# Fitting a nanobody to TonB

A tyrosine on one helix of TonB from Catalinimonas alkaloidigena offers a binder an aromatic surface to lean on. The site around it includes a second helix and loops with exposed backbone. The binder here is a nanobody of 124 residues.

Target sequence: MPEPVGGKAAFGNYLSKTLTYPKLARKEKIQGRVFVEFIVEKDGSLTNARIVKGIGGGCDEEALKAINASSPWIPGKHEGTLTRVRMIIPITFTL

Starting binder sequence: EVQLVESGGGLVQPGGSLRLSCAASGRTDSVYSAGWYRQAPGKGRELVAGILLEFGYTGYADSVKGRFTISRDNAKNTLYLQMNSLRPEDTAVYYCAFFTFEESRDYVISFSYWGQGTLVTVSS

Predicted complex (target, then binder):
Amino acid sequence: MPEPVGGKAAFGNYLSKTLTYPKLARKEKIQGRVFVEFIVEKDGSLTNARIVKGIGGGCDEEALKAINASSPWIPGKHEGTLTRVRMIIPITFTL
Amino acid sequence: EVQLVESGGGLVQPGGSLRLSCAASGRTDSVYSAGWYRQAPGKGRELVAGILLEFGYTGYADSVKGRFTISRDNAKNTLYLQMNSLRPEDTAVYYCAFFTFEESRDYVISFSYWGQGTLVTVSS
């Protein structure tokens, strides 16, 4: 499976420091998980990033930006061969 | 716009070491991550090592883990790849890449910038 640079724990810290809670979402008390779909290419680049399920209030845009800015990822392998992998990652917004 | 120049490649014997450098110039204030890539003759380009510049987190391809180290200087304008315990299969043209994006209220546009490459040959 593909891995973010630094591993899962570093990715969590990266998100907490990179995500900005949108002012509208804070005012409207919008919380939840934004699901971002993307492909990790054989060279580790991220392509086709899109929101599969969002929560609005600007959170979807923040989540998409954070995923794109985490490029590159360590690409996935299947039986020793580099392969393209489709990922869906939840990004949590909690007040 | 970012301009990248790689250096430090050359011929080295198996087991040897090389240090690659990538000097960046231009608008580097929007660069969020960088990486070293390599392309051997007849093969596709592959990621060797990546770094999240603000945080310093690093990641490596399995084939080089434990042997290669990505780093950068304190000024954040030069990226390095320290390559130890080199093997013939490490022979490739090595490229650095910097990743930026521009954000406005309405959109985000992602960019990648690449150097011209530096050749590393590991041979007896």
């Amino acid at each position: 499976m593909p891995e973010p640079v630094g591993g899962k724990a570093a990715f969590g810290n990266y998100l907490s420091k990179t995500l900005t809670y949108p002012k509208l979402a804070r005012k409207e008390k919008i919380q939840g998980r934004v699901f971002v779909e993307f492909i990790v290419e054989k060279d580790g680049s991220l392509t086709n990033a899109r929101i599969v399920k969002g929560i609005g209030g600007g959170c979807d845009e923040e989540a998409l930006k954070a995923i794109n800015a985490s490029s590159p990822w360590i690409p996935g392998k299947h039986e020793g061969t580099l392969t393209r992998v489709r990922m869906i990652i939840p990004i949590t917004f909690t007040l | 716009e970012v301009q990248l120049v790689e250096s430090g490649g050359g011929l080295v014997q198996p087991g040897g070491s090389l240090r690659l450098s990538c000097a960046a110039s231009g608008r580097t204030d929007s660069v969020y991550s960088a990486g070293w890539y390599r392309q051997a003759p007849g093969k596709g380009r592959e990621l060797v090592a990546g770094i999240l510049l603000e945080f310093g987190y690093t990641g490596y391809a399995d084939s080089v883990k434990g042997r290669f180290t990505i780093s950068r200087d304190n000024a954040k304008n030069t990226l390095y790849l320290q390559m130890n315990s080199l093997r013939p299969e490490d022979t490739a043209v090595y490229y650095c890449a910097f990743f930026t994006f521009e954000e406005s209220r309405d959109y985000v546009i992602s960019f990648s910038y690449w150097g011209q490459g530096t050749l590393v040959t590991v041979s007896s």

All structures and outcomes here are computed predictions about the interface, not measurements. Numbering is sequential along each chain and follows no antibody scheme. Every substitution is in the binder, and each variant is compared with the parent sequence, the best design so far.

At the start, the binder's CDR2 loop covers that tyrosine, target Tyr14, along with target Val5. CDR1 and CDR3 meet the target stretch from Lys65 to Pro72, while the framework reaches target Asp43, Pro72, Ile74 and Lys77.

## CDR2 and CDR1 against the helices

Does changing phenylalanine 55 to arginine improve on the parent sequence? No, predicted binding declines. Binder Phe55 lies against target Tyr14 and Lys17, whereas the arginine variant cannot be placed reliably. A likely reason is that it trades a nonpolar ring for a positive charge beside a lysine.

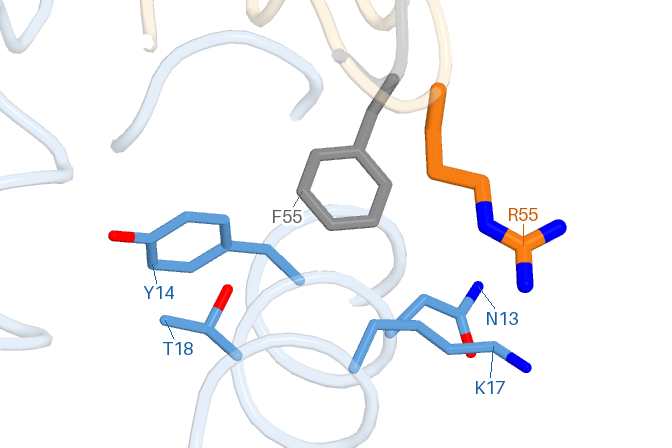
Phenylalanine 55 (gray, old) to arginine (orange, new), with target Asn13, Tyr14, Lys17 and Thr18 in blue. In every panel, a dashed line is a polar contact in that particular model; the text counts only contacts that most of the models share.

What follows from changing tyrosine 32 to phenylalanine and serine 33 to lysine? Reduced binding is predicted. In the parent, binder Tyr32 rests on target Ala69 and binder Ser33 hydrogen bonds to the backbone of target Ser71. The variant has no dependable pose. Lysine may be too long to replace serine here, though the two substitutions cannot be separated.

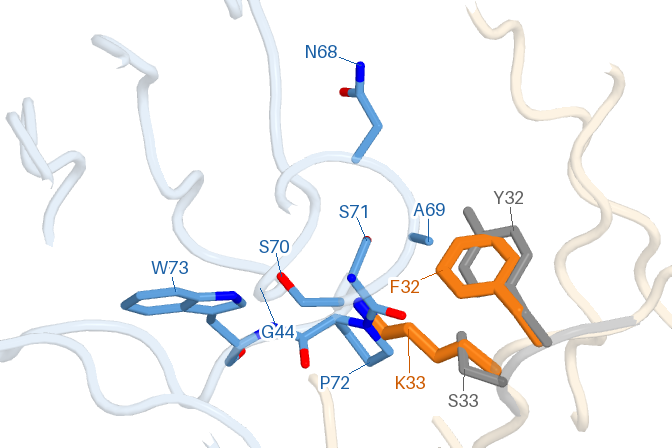
Tyrosine 32 to phenylalanine and serine 33 to lysine, laid onto the parent's pose beside target Gly44 and Asn68 through Trp73.

Is tyrosine 32 to histidine harmful or helpful? Helpful, according to the prediction. Binder His32 keeps the contact with target Ala69 and adds a hydrogen bond to its backbone. The smaller ring probably puts a nitrogen at a bonding distance that tyrosine's hydroxyl overshoots. This variant becomes the parent sequence.

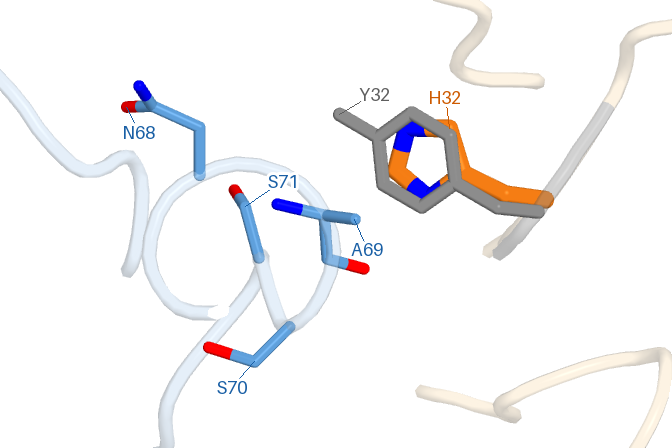
Tyrosine 32 to histidine, with target Asn68, Ala69, Ser70 and Ser71.

## CDR3 and the neighbouring loops

What would you anticipate from phenylalanine 101 to histidine with isoleucine 109 to threonine? A predicted improvement, and both are carried forward. Binder Phe101 sits against target Lys65 and Ala69, while histidine only grazes that alanine. Position 109 has no stable target contact before or after. The contacts do not explain this gain.

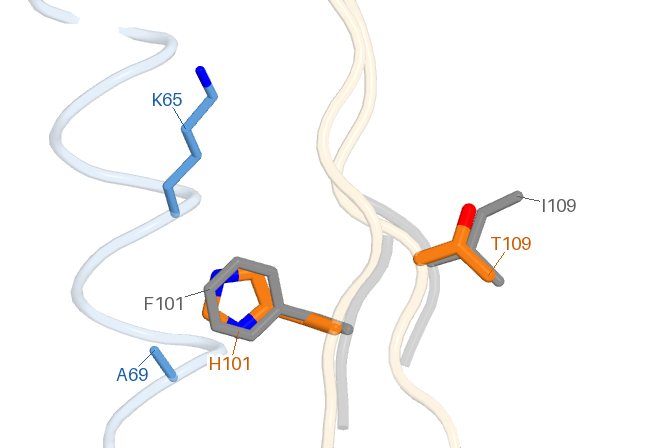
Phenylalanine 101 to histidine and isoleucine 109 to threonine, with target Lys65 and Ala69.

Would a variant with serine 33 to arginine, glycine 59 to arginine and arginine 105 to tyrosine bind better or worse? Far worse, in the prediction, with no trustworthy pose. In the parent, binder Ser33 bonds to target Ser71, binder Gly59 skims target Val5, Gly6 and Ile74, and binder Arg105 has no steady partner. Either new arginine could crowd the interface.

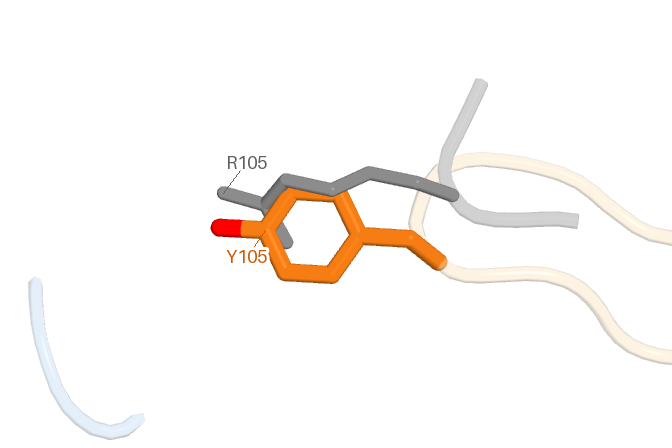
Arginine 105 to tyrosine, laid onto the parent's pose, with no target residue near enough to draw.

## CDR2 around target Val5 and Gly6

Does binding improve with leucine 52 to methionine, threonine 58 to valine, glycine 59 to tyrosine and valine 108 to leucine? No, predicted binding falls sharply, and the pose is uncertain. In the parent, binder Leu52 touches target Val5 and Tyr14, binder Thr58 pairs backbones with target Gly6, and binder Val108 meets target Asn68. A ring in place of glycine might disrupt the adjacent backbone pairing, but its effect is not isolated.

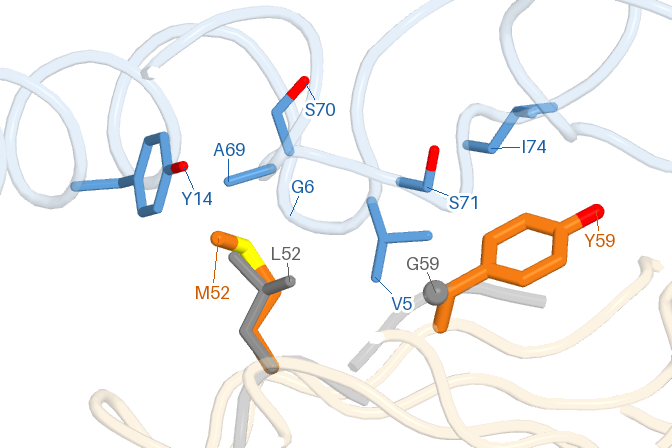
Leucine 52 to methionine and glycine 59 to tyrosine, with target residues including Val5, Gly6, Tyr14 and Ile74.

What is the consequence of tyrosine 57 to threonine with glutamate 103 to isoleucine? Greatly reduced binding is predicted. Binder Tyr57 covers target Val5 and Ala10 and hydrogen bonds to target Asn13, while binder Glu103 forms a salt bridge with target Lys65. Threonine lacks the reach and isoleucine the charge, which may be why no convincing complex emerges.

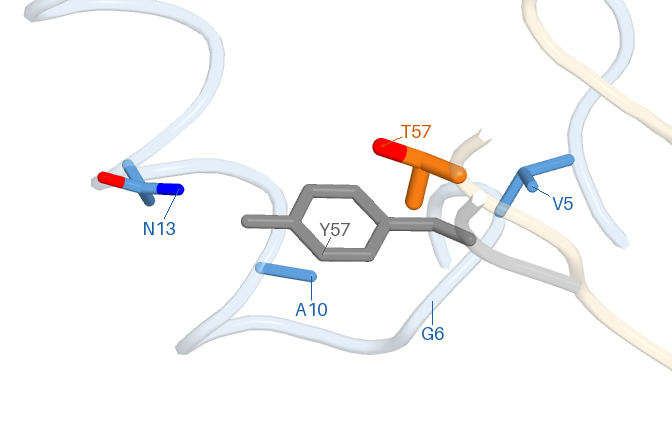
Tyrosine 57 to threonine, with target Val5, Gly6, Ala10 and Asn13.

Is it harmful or helpful to change leucine 52 to phenylalanine, phenylalanine 55 to proline and glutamate 103 to glutamine? Very harmful, by prediction, leaving the binder's placement unresolved. Binder Leu52 and Phe55 both lean on target Tyr14 in the parent. Extra bulk and a rigid proline could distort that patch, and neutral glutamine cannot keep the salt bridge to target Lys65.

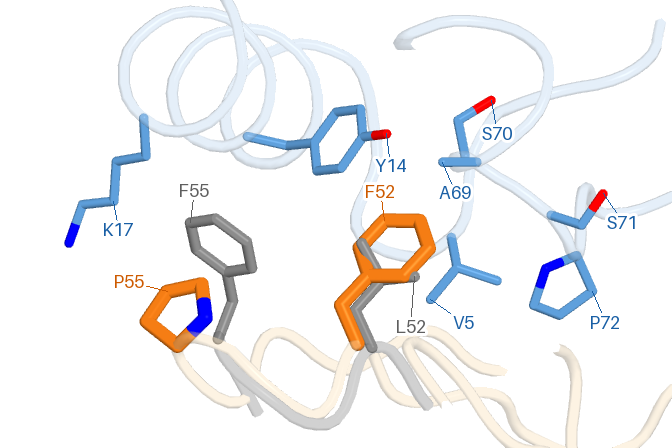
Leucine 52 to phenylalanine and phenylalanine 55 to proline, with target residues including Val5, Tyr14, Lys17 and Ser70.

What should you expect from glycine 59 to phenylalanine with phenylalanine 99 to tyrosine? A steep predicted decline, without a reliable pose. Binder Gly59 lies close to target Val5, Gly6 and Ile74, where a ring may not fit. Binder Phe99 rests on target Pro72, a nonpolar contact that an added hydroxyl might also upset.

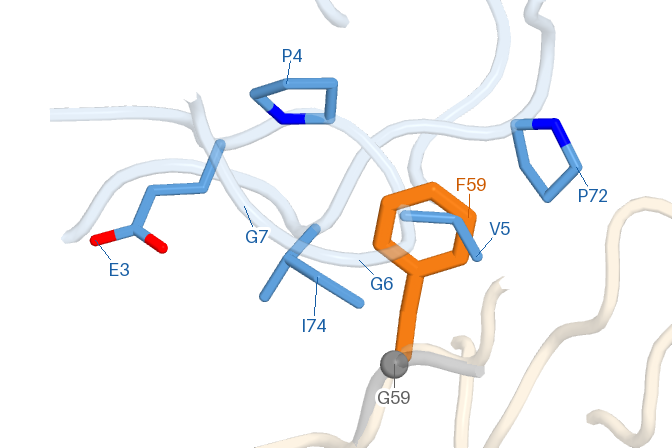
Glycine 59 to phenylalanine, laid onto the parent's pose beside target Glu3 through Gly7, Pro72 and Ile74.

## CDR1 and CDR2 along the target backbone

Would serine 33 to arginine with arginine 105 to leucine bind better or worse than the parent sequence? Much worse, as modelled. Binder Arg33 keeps the bond to the backbone of target Ser71, adds one to target Ala69 and lies along both and target Ser70. Binder Leu105 brushes target Glu61 and Lys65, and binder Arg45 gains a salt bridge to target Asp43.

However, binder His32 loses both its bond and its packing with target Ala69. The new arginine seems to displace a useful neighbour, so added contacts need not mean a better design.

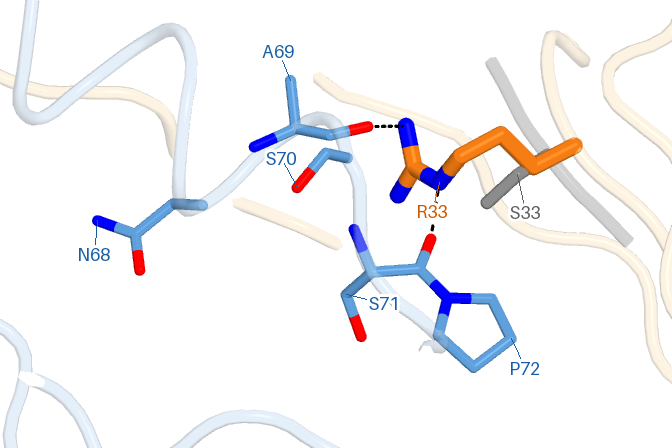
Serine 33 to arginine, with target Asn68 through Pro72.

Is binding improved by threonine 58 to proline, glycine 59 to serine and serine 110 to asparagine? No, it is predicted to drop greatly, and no pose is secure. Proline has no backbone amide hydrogen and restricts the chain, so it may break the pairing of binder Thr58 with target Gly6. The other two positions make only light contacts in the parent, binder Ser110 with target Asn68, but could contribute.

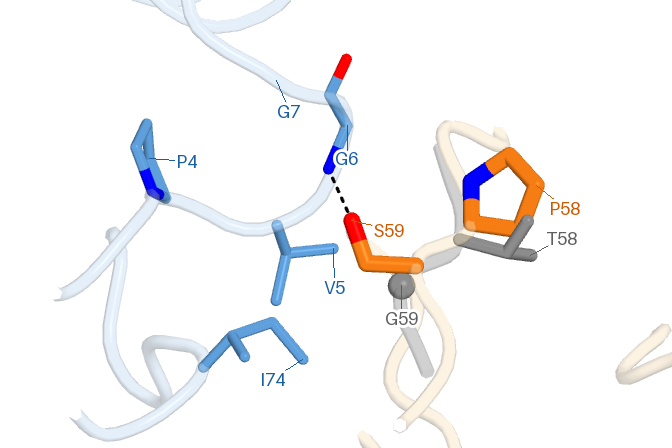
Glycine 59 to serine and threonine 58 to proline, with target Pro4 through Gly7 and Ile74.

How do isoleucine 51 to valine, tyrosine 57 to aspartate and valine 108 to leucine affect binding? It is greatly reduced in the prediction, with no settled pose. Binder Ile51 only grazes target Val5, and binder Val108 touches target Asn68. Those two substitutions are conservative, so suspicion falls on aspartate, a short, charged replacement for the ring covering target Val5 and Ala10.

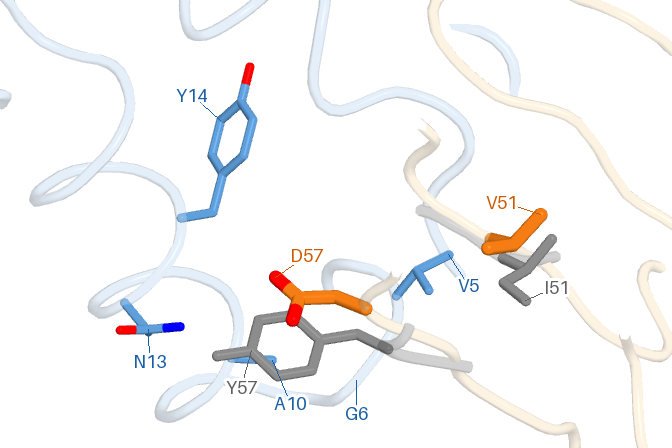
Tyrosine 57 to aspartate and isoleucine 51 to valine, with target Val5, Gly6, Ala10, Asn13 and Tyr14.

Does serine 33 to proline with tyrosine 57 to glutamate harm or help? It is predicted to do considerable harm, and the complex is poorly defined. Proline has no hydroxyl to offer the backbone of target Ser71, and glutamate probably suits target Val5 and Ala10 less well than an aromatic ring does.

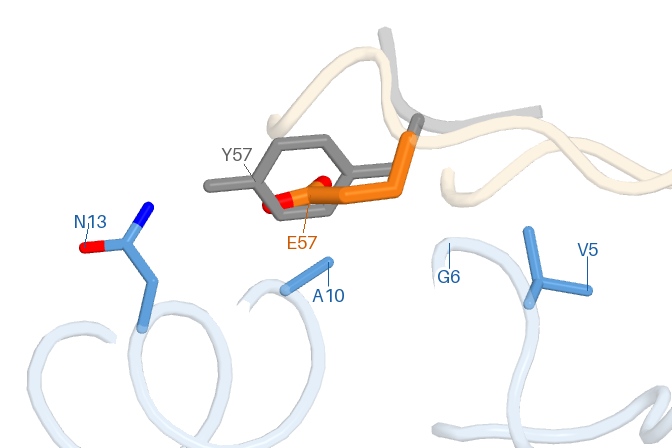
Tyrosine 57 to glutamate, with target Val5, Gly6, Ala10 and Asn13.

What would you anticipate from serine 33 to tryptophan, tyrosine 57 to alanine, threonine 58 to leucine and glycine 59 to threonine? A large predicted decline, with no credible placement. The residues that bond to target Ser71, Asn13 and Gly6 all change at once. Crowding at the small positions and a gap where the ring was are both plausible causes.

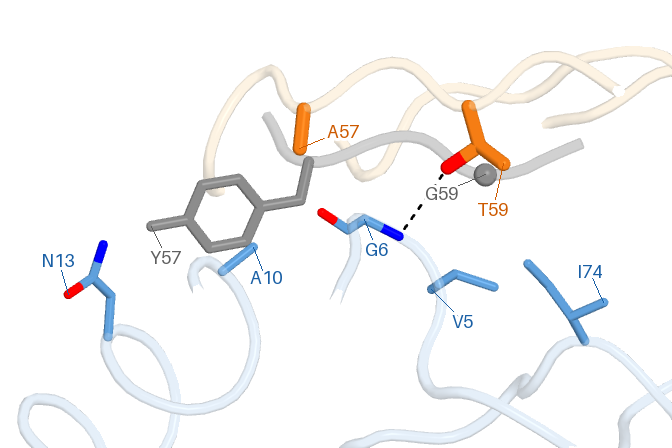
Tyrosine 57 to alanine and glycine 59 to threonine, with target Val5, Gly6, Ala10, Asn13 and Ile74.

## The helix faces at target Tyr14 and Asn68

Would phenylalanine 55 to tyrosine with valine 108 to leucine bind better or worse? Neither, as predicted binding is about the same. Binder Tyr55 keeps the contacts with target Tyr14 and Lys17 and bonds to target Thr18. Binder Leu108 reaches target Lys65 as well as Asn68. Binder Tyr57 loses its bond to target Asn13, perhaps cancelling these gains. The parent sequence stays.

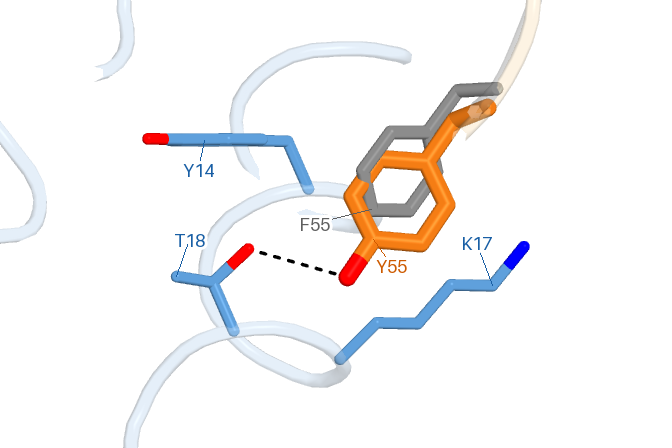
Phenylalanine 55 to tyrosine, with target Tyr14, Lys17 and Thr18.

Does binding improve with glutamate 54 to arginine, phenylalanine 55 to isoleucine, valine 108 to isoleucine and serine 112 to tyrosine? Yes, predicted binding improves, and all four join the parent sequence. Binder Ile55 retains target Tyr14 but gives up target Lys17, which binder Arg54 now brushes along with target Thr18.

In CDR3, binder Ile108 adds target Leu64 to its contact with target Asn68 and pairs backbones with target Ala49. Binder Tyr112 touches and hydrogen bonds to target Asp43, where serine had no steady partner. Binder Ser110 gains a backbone bond with target Leu46, and binder Thr109 meets target Thr47. Closer seating of CDR3 may explain the gain, though no single substitution can claim it.

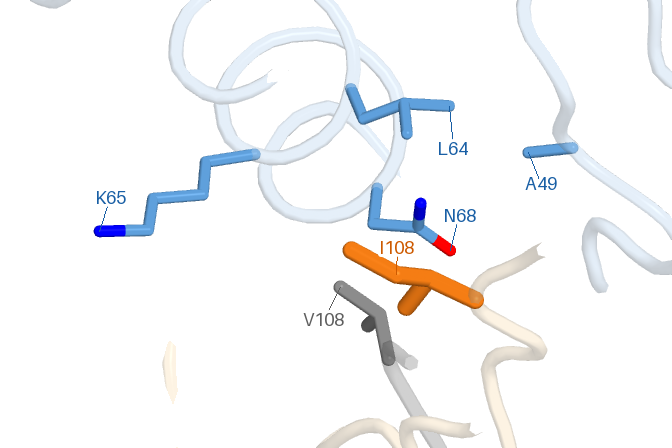
Valine 108 to isoleucine, with the old binder laid onto the new pose beside target Ala49, Leu64, Lys65 and Asn68.

What results from tyrosine 57 to threonine, glutamate 103 to isoleucine and serine 110 to threonine? Much weaker predicted binding. Binder Tyr57 spans target Val5, Gly6, Ala10 and Tyr14 and bonds to target Asn13, but threonine keeps only the valine contact. Binder Thr110 loses serine's bonds to target Leu46. Binder Glu103 has no steady contact in this parent, and isoleucine merely grazes target Lys65, so the other two losses look more important.

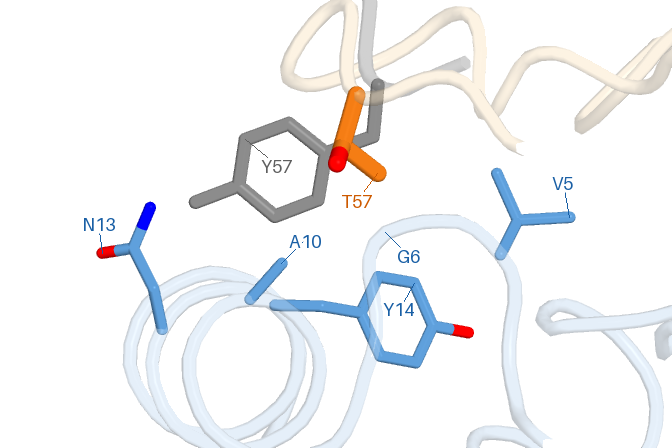
Tyrosine 57 to threonine, with target Val5, Gly6, Ala10, Asn13 and Tyr14.

Are serine 33 to methionine, isoleucine 108 to threonine and serine 110 to isoleucine harmful or helpful together? Strongly harmful, by prediction, with no dependable pose. The two serines offer hydroxyls to the backbone of target Ser71 and Leu46, which their replacements cannot do. Threonine would also present less nonpolar surface to target Leu64. Any of these may contribute.

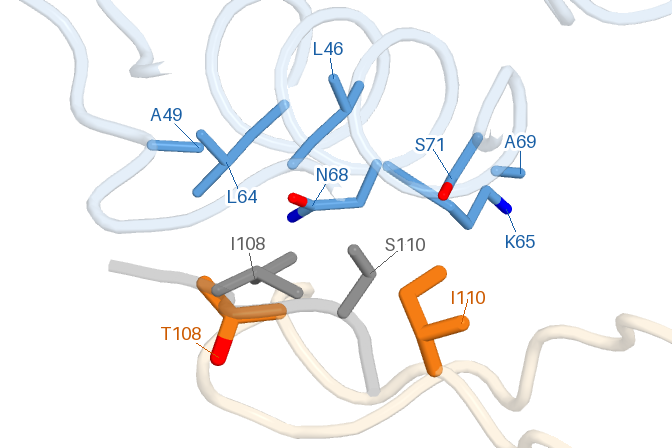
Isoleucine 108 to threonine and serine 110 to isoleucine, with target residues including Leu46, Ala49, Leu64 and Asn68.

What would you expect from aspartate 29 to serine, histidine 101 to leucine and serine 110 to threonine? A predicted improvement, and all three are kept. Binder Leu101 settles against target Asn68 and Ala69, where histidine only skimmed the asparagine. Binder Thr110 trades the bonds with target Leu46 for one to the backbone of target Asn68, and position 29 still has no stable contact.

Binder Glu103 regains its salt bridge to target Lys65, and binder Ile108 adds contact with that lysine and a bond to target Asn68, although some packing is lost elsewhere. A closer fit along this helix is a plausible reason for the gain.

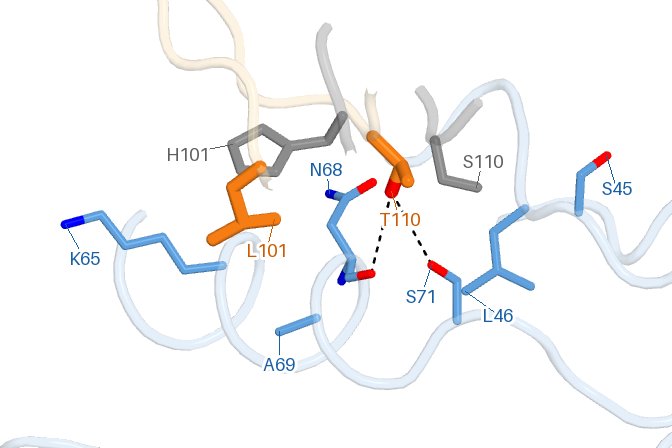
Serine 110 to threonine and histidine 101 to leucine, with target Ser45, Leu46, Lys65, Asn68, Ala69 and Ser71.

## The whole interface

This last variant is the best design overall, with a confidently modelled interface and far better predicted binding than the start. It carries Ser29, His32, Arg54, Ile55, Leu101, Ile108, Thr109, Thr110 and Tyr112.

Final binder sequence: EVQLVESGGGLVQPGGSLRLSCAASGRTSSVHSAGWYRQAPGKGRELVAGILLRIGYTGYADSVKGRFTISRDNAKNTLYLQMNSLRPEDTAVYYCAFFTLEESRDYITTFYYWGQGTLVTVSS

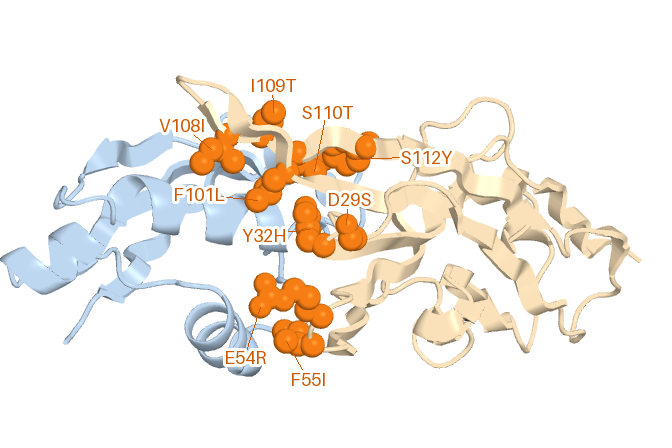
The final complex, with the target pale blue, the binder pale orange and side chains that differ from the start as orange spheres.

In CDR1, the predictions favor compact polar side chains that bond to exposed backbone: binder His32 for target Ala69 and binder Ser33 for target Ser71. The histidine is the only gain traced to a single substitution. In CDR2, they favor binder Leu52 and an uncharged, largely nonpolar residue at 55 against target Tyr14. Binder Tyr57 supplies a ring for target Val5 and Ala10 and a hydrogen bond for target Asn13, while binder Thr58, followed by Gly59, pairs backbones with target Gly6.

In CDR3, the favored design sets binder Phe99 on target Pro72 and aliphatic residues at 101 and 108 along the target helix from Leu64 to Ala69. It has an acid at 103 for target Lys65, a small hydroxyl side chain at 110 and tyrosine at 112 beside target Ser45. From the framework, binder Tyr37 and Arg45 hold target Asp43, and binder Leu47 covers target Pro72 and Ile74.

The predictions disfavor arginine at binder position 55 and every variant that replaces binder Leu52, Ser33, Tyr57, Thr58 or Gly59. Those replacements always come with other substitutions, so the warning is strongest where the pattern recurs most: keep 33 small and polar, keep the tyrosine at 57, and leave 59 without a side chain.